User: What surface does this nanobody cover on its target, a bacterial GOLD domain-containing protein?

Target: MRKTVLLSLLMVFCSFEEGVEIVSLEHSDSCVVDVFKNSAKVDINVGPGVIHVIHHNAYLNCCLDDITLDIKMIGNIIEVYENEIVDEPCRCTCPFRVAFTIKVPSRGFYIMRIYTEGKLVYENGIFVP

Starting nanobody: DVQLVESGGGVVQPGGSLRLSCVASGYISSFAVMGWYRQAPGKEREKVAHITSNGIIVYADSAKGRFTISRDESKNTVYLQMNSLRPEDTAAYYCRAILYATRDKYWGQGTLVTVSS

Backbone model:
């Protein structure tokens, strides 16, 4: 009984060492106009422990139903993977607006990489206060 | 493991109505897409309708105005209300689902709808 309680406390302490977390995700329902053409347009705003990201021109299947984000952190590198969910794919791709917010474990310098369907489309350094 | 079980098929006269149900079980996470496909004898399987977790609905042209898809998340169930049925709606109707977390895709076993006199 007491040993089981101690194990539970250790599990709680280990969970406090978790890295990054996505706390919100929104995306456009249809194709947007892409005035930037073949260059990724990403706007980033930071706040205490958070990174707000708008990817204006994520190229995904025209018949997009939803988007999932996978996120991982290796050292100070944040990798965000934008993955499409498509029930019945179309023969085209088009730009979608994808907006998300990331919670980071500490202030400091990070390198963010954004992958759209496995292709690296954006990389930049970000200081989080 | 995820299982999709359809019900509500049967034989109906032209102009009649049927409601199909698909109950999902064994799922670990939410579904991003739930919907219905059909396959008539000698034809390819085609979409009828689907509904996303955000409530966005897509209908095939053949279903618009006659069929209504709806979802009850508390019962893990998706419905297809089919009104003004025509002989060309005769087909096996299959439930379709896509898990959000894994993006894995599933099919049900099918339920037969026959529209004839």
């Amino acid at each position: 009984m007491r040993k089981t309680v101690l194990l539970s406390l250790l599990m709680v302490f280990c969970s406090f060492e978790e890295g990054v977390e996505i706390v919100s995700l929104e995306h456009s329902d249809s194709c947007v106009v892409d005035v930037f053409k073949n260059s990724a347009k990403v706007d980033i705003n930071v706040g205490p422990g958070v990174i707000h990201v708008i990817h204006h021109n994520a190229y995904l299947n025209c018949c997009l139903d939803d988007i999932t984000l996978d996120i991982k952190m290796i050292g100070n590198i944040i990798e965000v993977y934008e993955n499409e969910i498509v029930d019945e794919p179309c023969r085209c791709t088009c730009p979608f607006r994808v907006a998300f917010t990331i919670k980071v474990p500490s202030r400091g310098f990070y390198i963010m990489r954004i992958y759209t369907e496995g292709k690296l489309v954006y990389e930049n350094g970000i200081f989080v206060p | 493991d995820v299982q999709l079980v359809e019900s509500g098929g049967g034989v109906v006269q032209p102009g009649g109505s049927l409601r199909l149900s698909c109950v999902a079980s064994g799922y670990i996470s939410s579904f991003a897409v739930m919907g219905w496909y059909r396959q008539a004898p000698g034809k390819e399987r085609e979409k009828v309708a689907h509904i996303t977790s955000n409530g966005i609905i897509v209908y095939a042209d053949s279903a618009k105005g006659r069929f209504t898809i709806s979802r009850d998340e508390s019962k893990n169930t998706v419905y297809l209300q089919m009104n003004s049925l025509r002989p060309e709606d005769t087909a096996a109707y299959y439930c379709r689902a896509i898990l959000y977390a894994t993006r894995d895709k599933y099919w049900g076993q099918g339920t037969l709808v026959t529209v004839s006199s």

Reply: It covers an acidic patch, mainly the target strands Asp65 to Asp70 and Asn83 to Ile85 and the loop carrying Asp87. Binder Tyr37, Lys47, His50 and Arg96 surround Asp87, while Ala32, Ile98 and Arg103 rest against the hydrophobic Ile85. Numbering runs sequentially along each chain, not by an antibody scheme. All structures and verdicts on binding here are predictions, untested by experiment.

User: Each trial is compared with the baseline, the best design so far. What does Arg103Met in CDR3 do?

Reply: The modelled interface deteriorates sharply. Binder Arg103 hydrogen-bonds to target Thr68, forms a salt bridge with Asp70 and lies against Asn83 and Ile85. With methionine, no reliable placement of the binder emerges, suggesting that a long nonpolar chain cannot replace the charged tip.

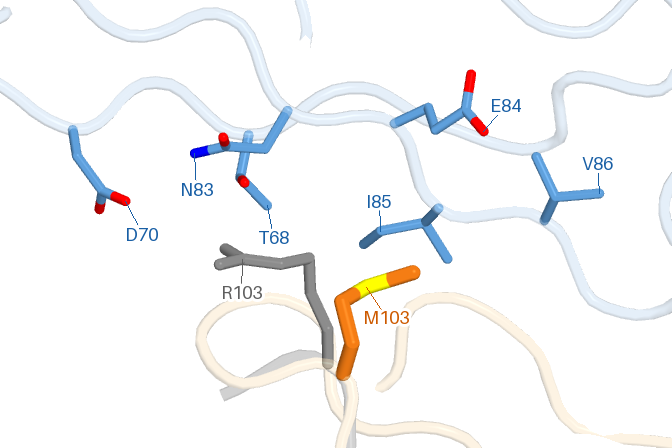
Arg103Met, overlaid on the earlier pose near target Thr68, Asp70 and Ile85, with the old side chain gray, the new one orange and target residues blue. Here and below, any dashes link polar atoms that lie close in one sampled model; the description keeps to bonds found in a majority of the models.

User: And Asn54Arg in CDR2?

Reply: It outperforms the baseline in silico and takes its place. The asparagine has no consistent partner, whereas arginine reaches target His27 and forms a salt bridge with Asp29. Length and positive charge appear to bring more of the acidic surface within reach.

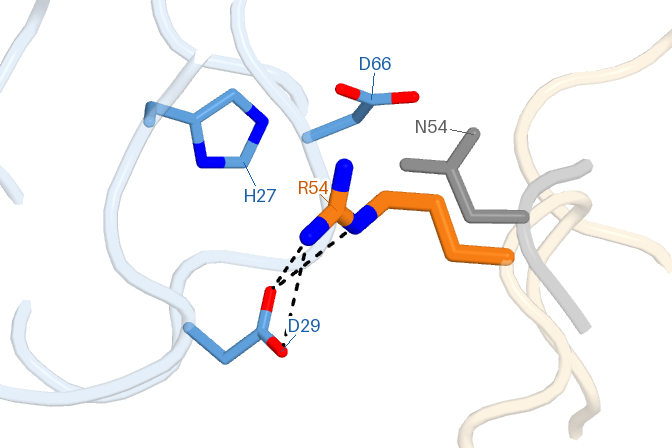
Asn54Arg with target His27, Asp29 and Asp66.

User: What about Arg103Lys in CDR3?

Reply: By the model, this variant is less likely to bind. In the current baseline, Arg103 touches target Asn83 and Ile85, and lysine keeps only Ile85. Elsewhere, binder Tyr37 and Lys105 gain hydrogen bonds, while Tyr37 loses its packing against Asp87. Charge alone seems insufficient, so arginine's broad, flat guanidinium group may matter.

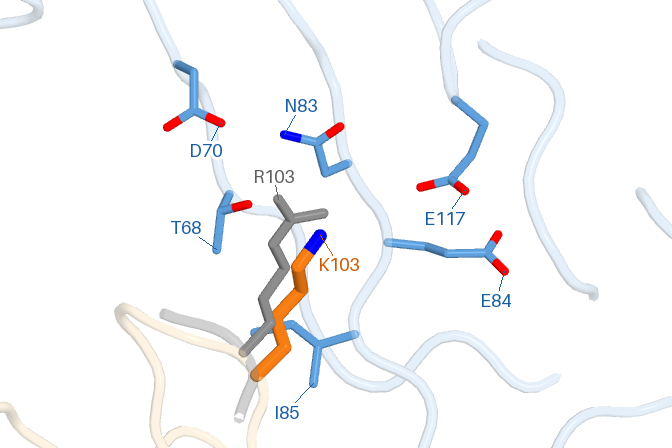
Arg103Lys with target Asn83, Ile85 and their neighbours.

User: How does Ala32Leu in CDR1 fare?

Reply: It underperforms by a wide margin in silico. Binder Ala32 sits against target Ile85, and with leucine there the complex has no dependable predicted arrangement. The likely reason is too little room for a larger side chain.

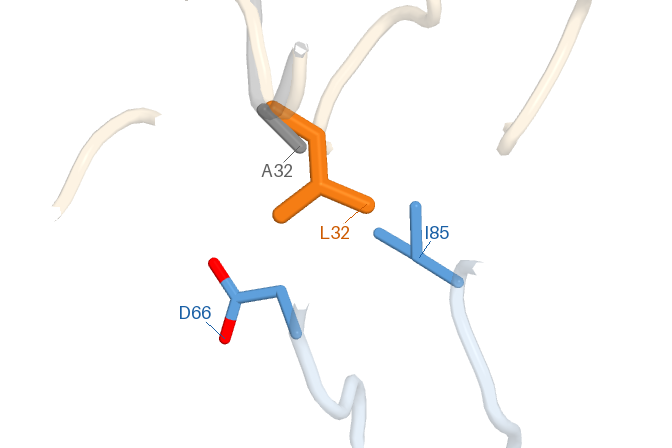
Ala32Leu, overlaid on the earlier pose beside target Asp66 and Ile85.

User: And Ala32Pro?

Reply: The modelled interface deteriorates. Proline keeps target Ile85 and adds Asp66, but binder Tyr100 loses contact with both, along with its hydrogen bond to the Ile67 backbone. The ring may disturb how the neighbouring CDR3 settles, so alanine stays.

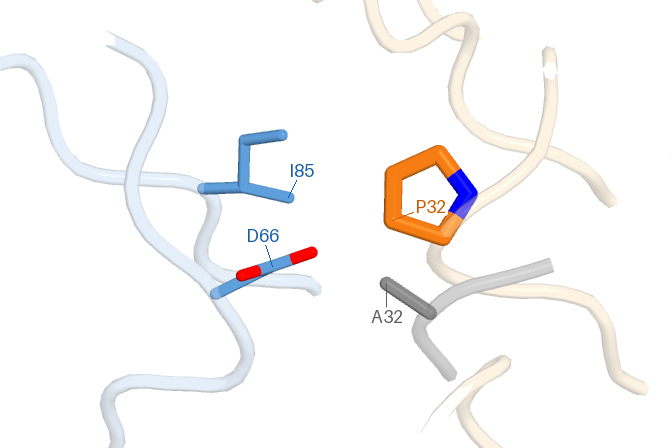
Ala32Pro beside target Asp66 and Ile85.

User: What happens with Tyr100His in CDR3?

Reply: Binding becomes less likely, by the model. The tyrosine touches target Asp66, Thr68 and Ile85 and hydrogen-bonds to the Ile67 backbone. Histidine keeps Thr68 and hydrogen-bonds to Asp66 but gives up the rest. Binder Arg103 gains bonds to the Glu84 backbone and Glu117, apparently without making up the difference.

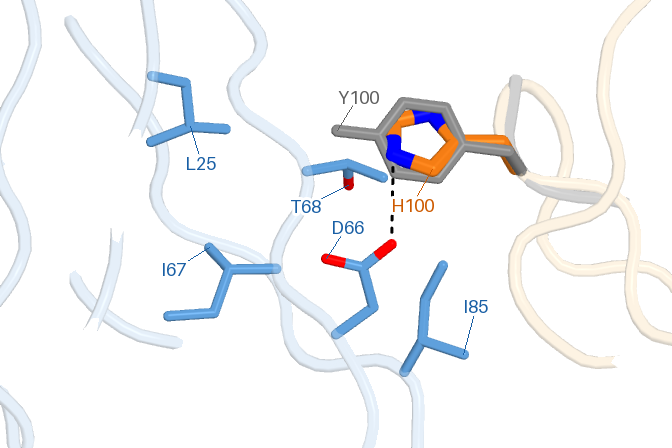
Tyr100His with target Asp66, Ile67, Thr68 and Ile85.

User: What does Val33Leu in CDR1 do?

Reply: The modelled interface improves, and this becomes the baseline. Valine touches target Asp65 and Asp87, and the longer leucine also reaches Ile85, plausibly adding hydrophobic burial. Its surroundings shift too: binder Thr52 gains a hydrogen bond to Asp66, while Lys47 loses a salt bridge to Glu88 and His50 a hydrogen bond to Asp87.

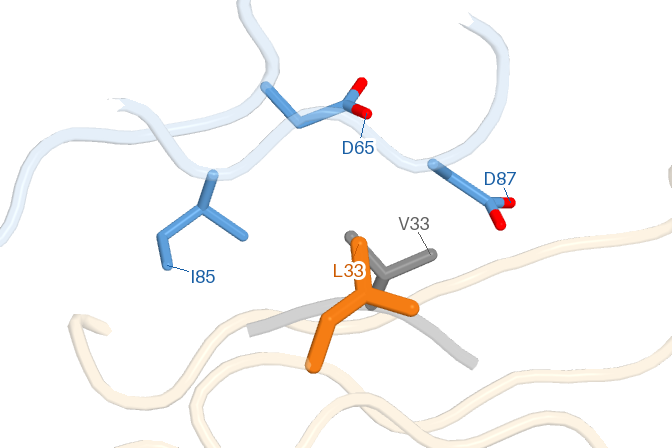
Val33Leu with target Asp65, Ile85 and Asp87.

User: What about Arg103His in CDR3?

Reply: This swap underperforms in silico. Arg103 now hydrogen-bonds to the backbone of target Glu84, pairs with Glu117 and touches Ile85. Histidine lies against Asn83 and Ile85 but makes neither polar link, probably because it is shorter and mostly neutral.

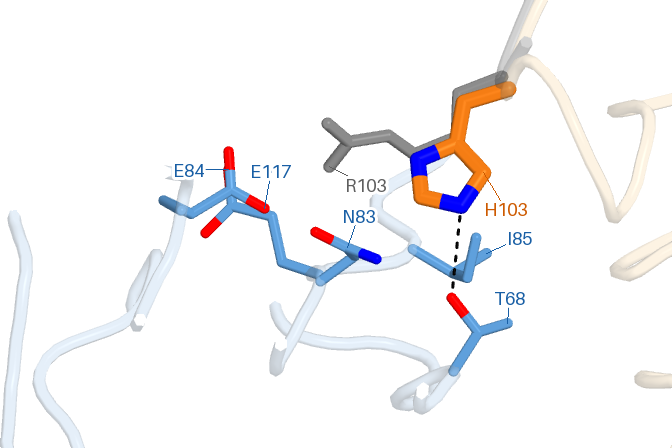
Arg103His with target Asn83, Glu84, Ile85 and Glu117.

User: And Tyr100Ser in CDR3?

Reply: The modelled interface is essentially unchanged, so the baseline stands. By now the tyrosine touches only target Thr68, and serine makes no lasting contact. The ring seems to contribute little in this baseline, unlike the earlier one in which it reaches several residues.

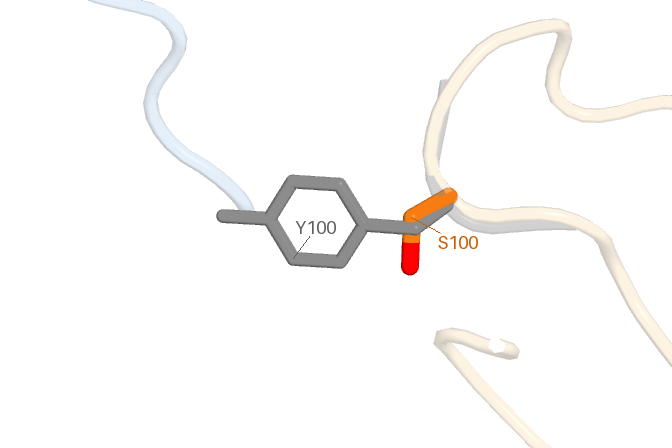
Tyr100Ser, with the old binder overlaid on the new pose and no target residue near enough to be drawn.

User: How does Tyr100Arg fare?

Reply: The design is more likely to bind, by the model, and the swap is carried forward. Arginine keeps the contact with target Thr68, adds a hydrogen bond to the Leu69 backbone and forms a salt bridge with Asp70. Its long, positive side chain appears well matched to the acidic end of this strand.

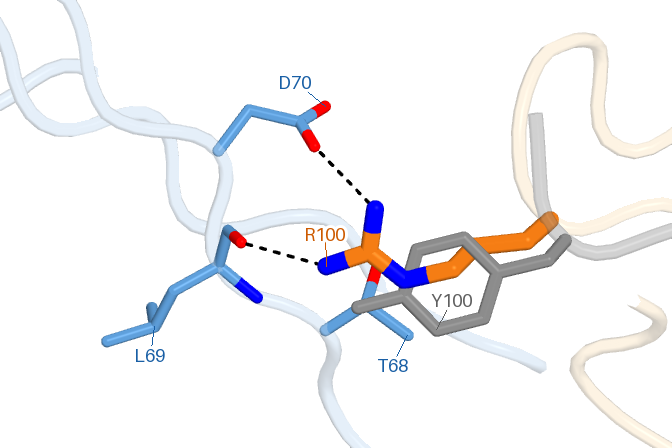
Tyr100Arg with target Thr68, Leu69 and Asp70.

User: What if CDR1 reverts, with Leu33Val?

Reply: The modelled interface deteriorates greatly. Valine keeps target Asp65 and Asp87 but falls short of Ile85, which binder Ile98 touches instead. Hydrogen bonds from binder Tyr37 to Glu88 and from Thr52 to Asp66 also disappear. Leucine thus seems to help seat its neighbours as well as reach Ile85.

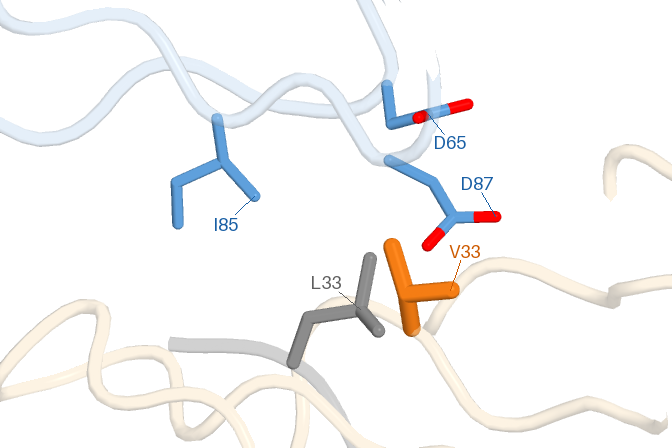
Leu33Val with target Asp65, Ile85 and Asp87.

User: And Arg54Lys in CDR2?

Reply: By the model, it is far less likely to bind. In this baseline, Arg54 forms a salt bridge with target Asp66 and hydrogen-bonds to His27 and the Leu25 backbone. Lysine keeps the salt bridge and still touches Leu25, but trades those hydrogen bonds for one to the Ile67 backbone. Arginine's branched tip probably ties the neighbouring strands together in a way a single amino group cannot.

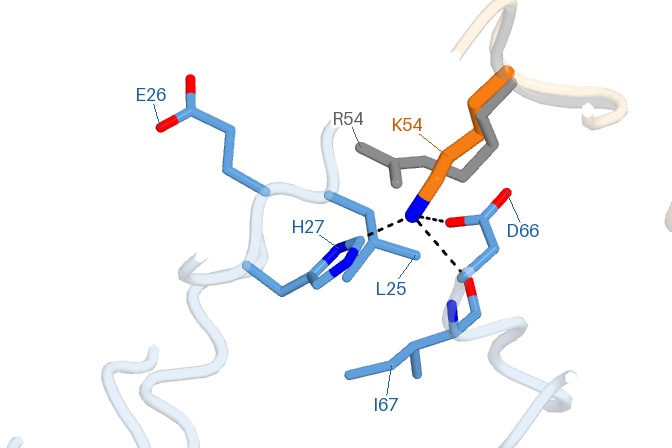
Arg54Lys with target Leu25, His27, Asp66 and Ile67.

User: What does Arg100Glu in CDR3 do?

Reply: In silico, it underperforms the baseline. Glutamate still touches target Thr68 but loses the hydrogen bond to the Leu69 backbone and the salt bridge with Asp70. A carboxylate cannot donate that hydrogen bond, and Asp70 probably repels it.

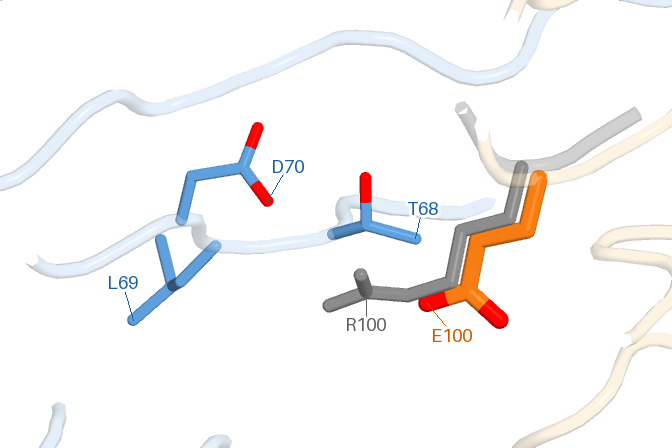
Arg100Glu with target Thr68, Leu69 and Asp70.

User: What about Ile56Leu in CDR2?

Reply: It performs about the same in silico and is not kept. Both side chains rest against target Asp66, so the position of the branch seems unimportant here.

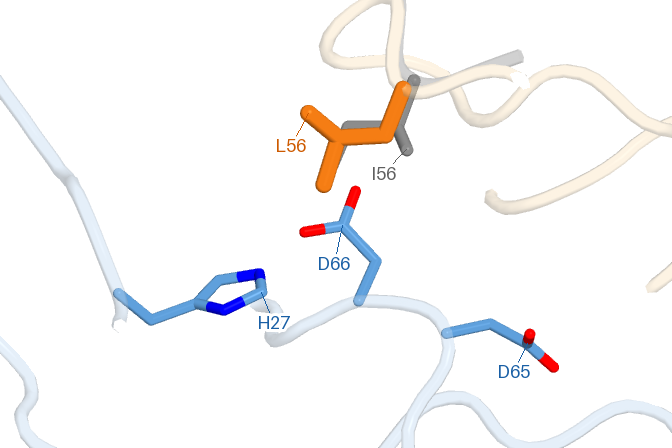
Ile56Leu with target His27, Asp65 and Asp66.

User: And Thr52Gly in CDR2?

Reply: There is a large deterioration in the modelled interface. Threonine lies against target Asp66 and hydrogen-bonds to it, whereas glycine only grazes it. Binder Arg54 also loses its packing against Asp66, and Leu33 its contact with Asp87. Removing the side chain takes away the hydroxyl and may loosen the loop.

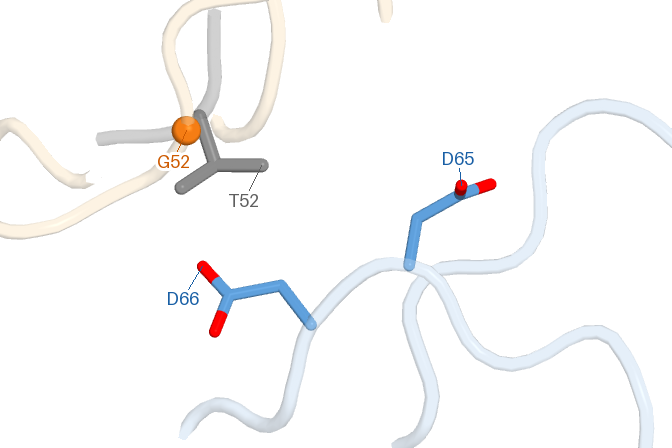
Thr52Gly with target Asp65 and Asp66.

User: Which design comes out best overall?

Reply: Val33Leu+Asn54Arg+Tyr100Arg, which far outperforms the starting nanobody in silico and has a confidently predicted interface.

Final nanobody: DVQLVESGGGVVQPGGSLRLSCVASGYISSFALMGWYRQAPGKEREKVAHITSRGIIVYADSAKGRFTISRDESKNTVYLQMNSLRPEDTAAYYCRAILRATRDKYWGQGTLVTVSS

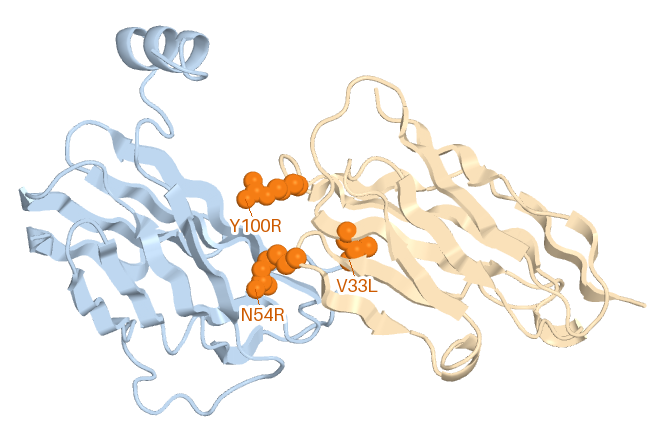
The whole final complex, with the target pale blue, the binder pale orange and the side chains that differ from the start as orange spheres.

User: So what does this target want from a binder?

Reply: The predictions favor arginines spread across its acidic face: binder Arg54 at target Asp66, Leu25 and His27, Arg100 at Asp70 and Leu69, and Arg103 at Glu117 and Glu84. Each combines a salt bridge with backbone hydrogen bonding. Beside target Ile85, they favor a small alanine at binder position 32 and the reach of leucine at 33. Thr52 supplies a hydroxyl for target Asp66, while position 56 accepts isoleucine or leucine. Binder Tyr37, Lys47 and Arg96 hold target Asp87 at both the start and the end, though no trial tests them.

The predictions argue against lysine at binder positions 54 and 103, methionine or histidine at 103, glutamate or histidine at 100, leucine or proline at 32, valine at 33 and glycine at 52.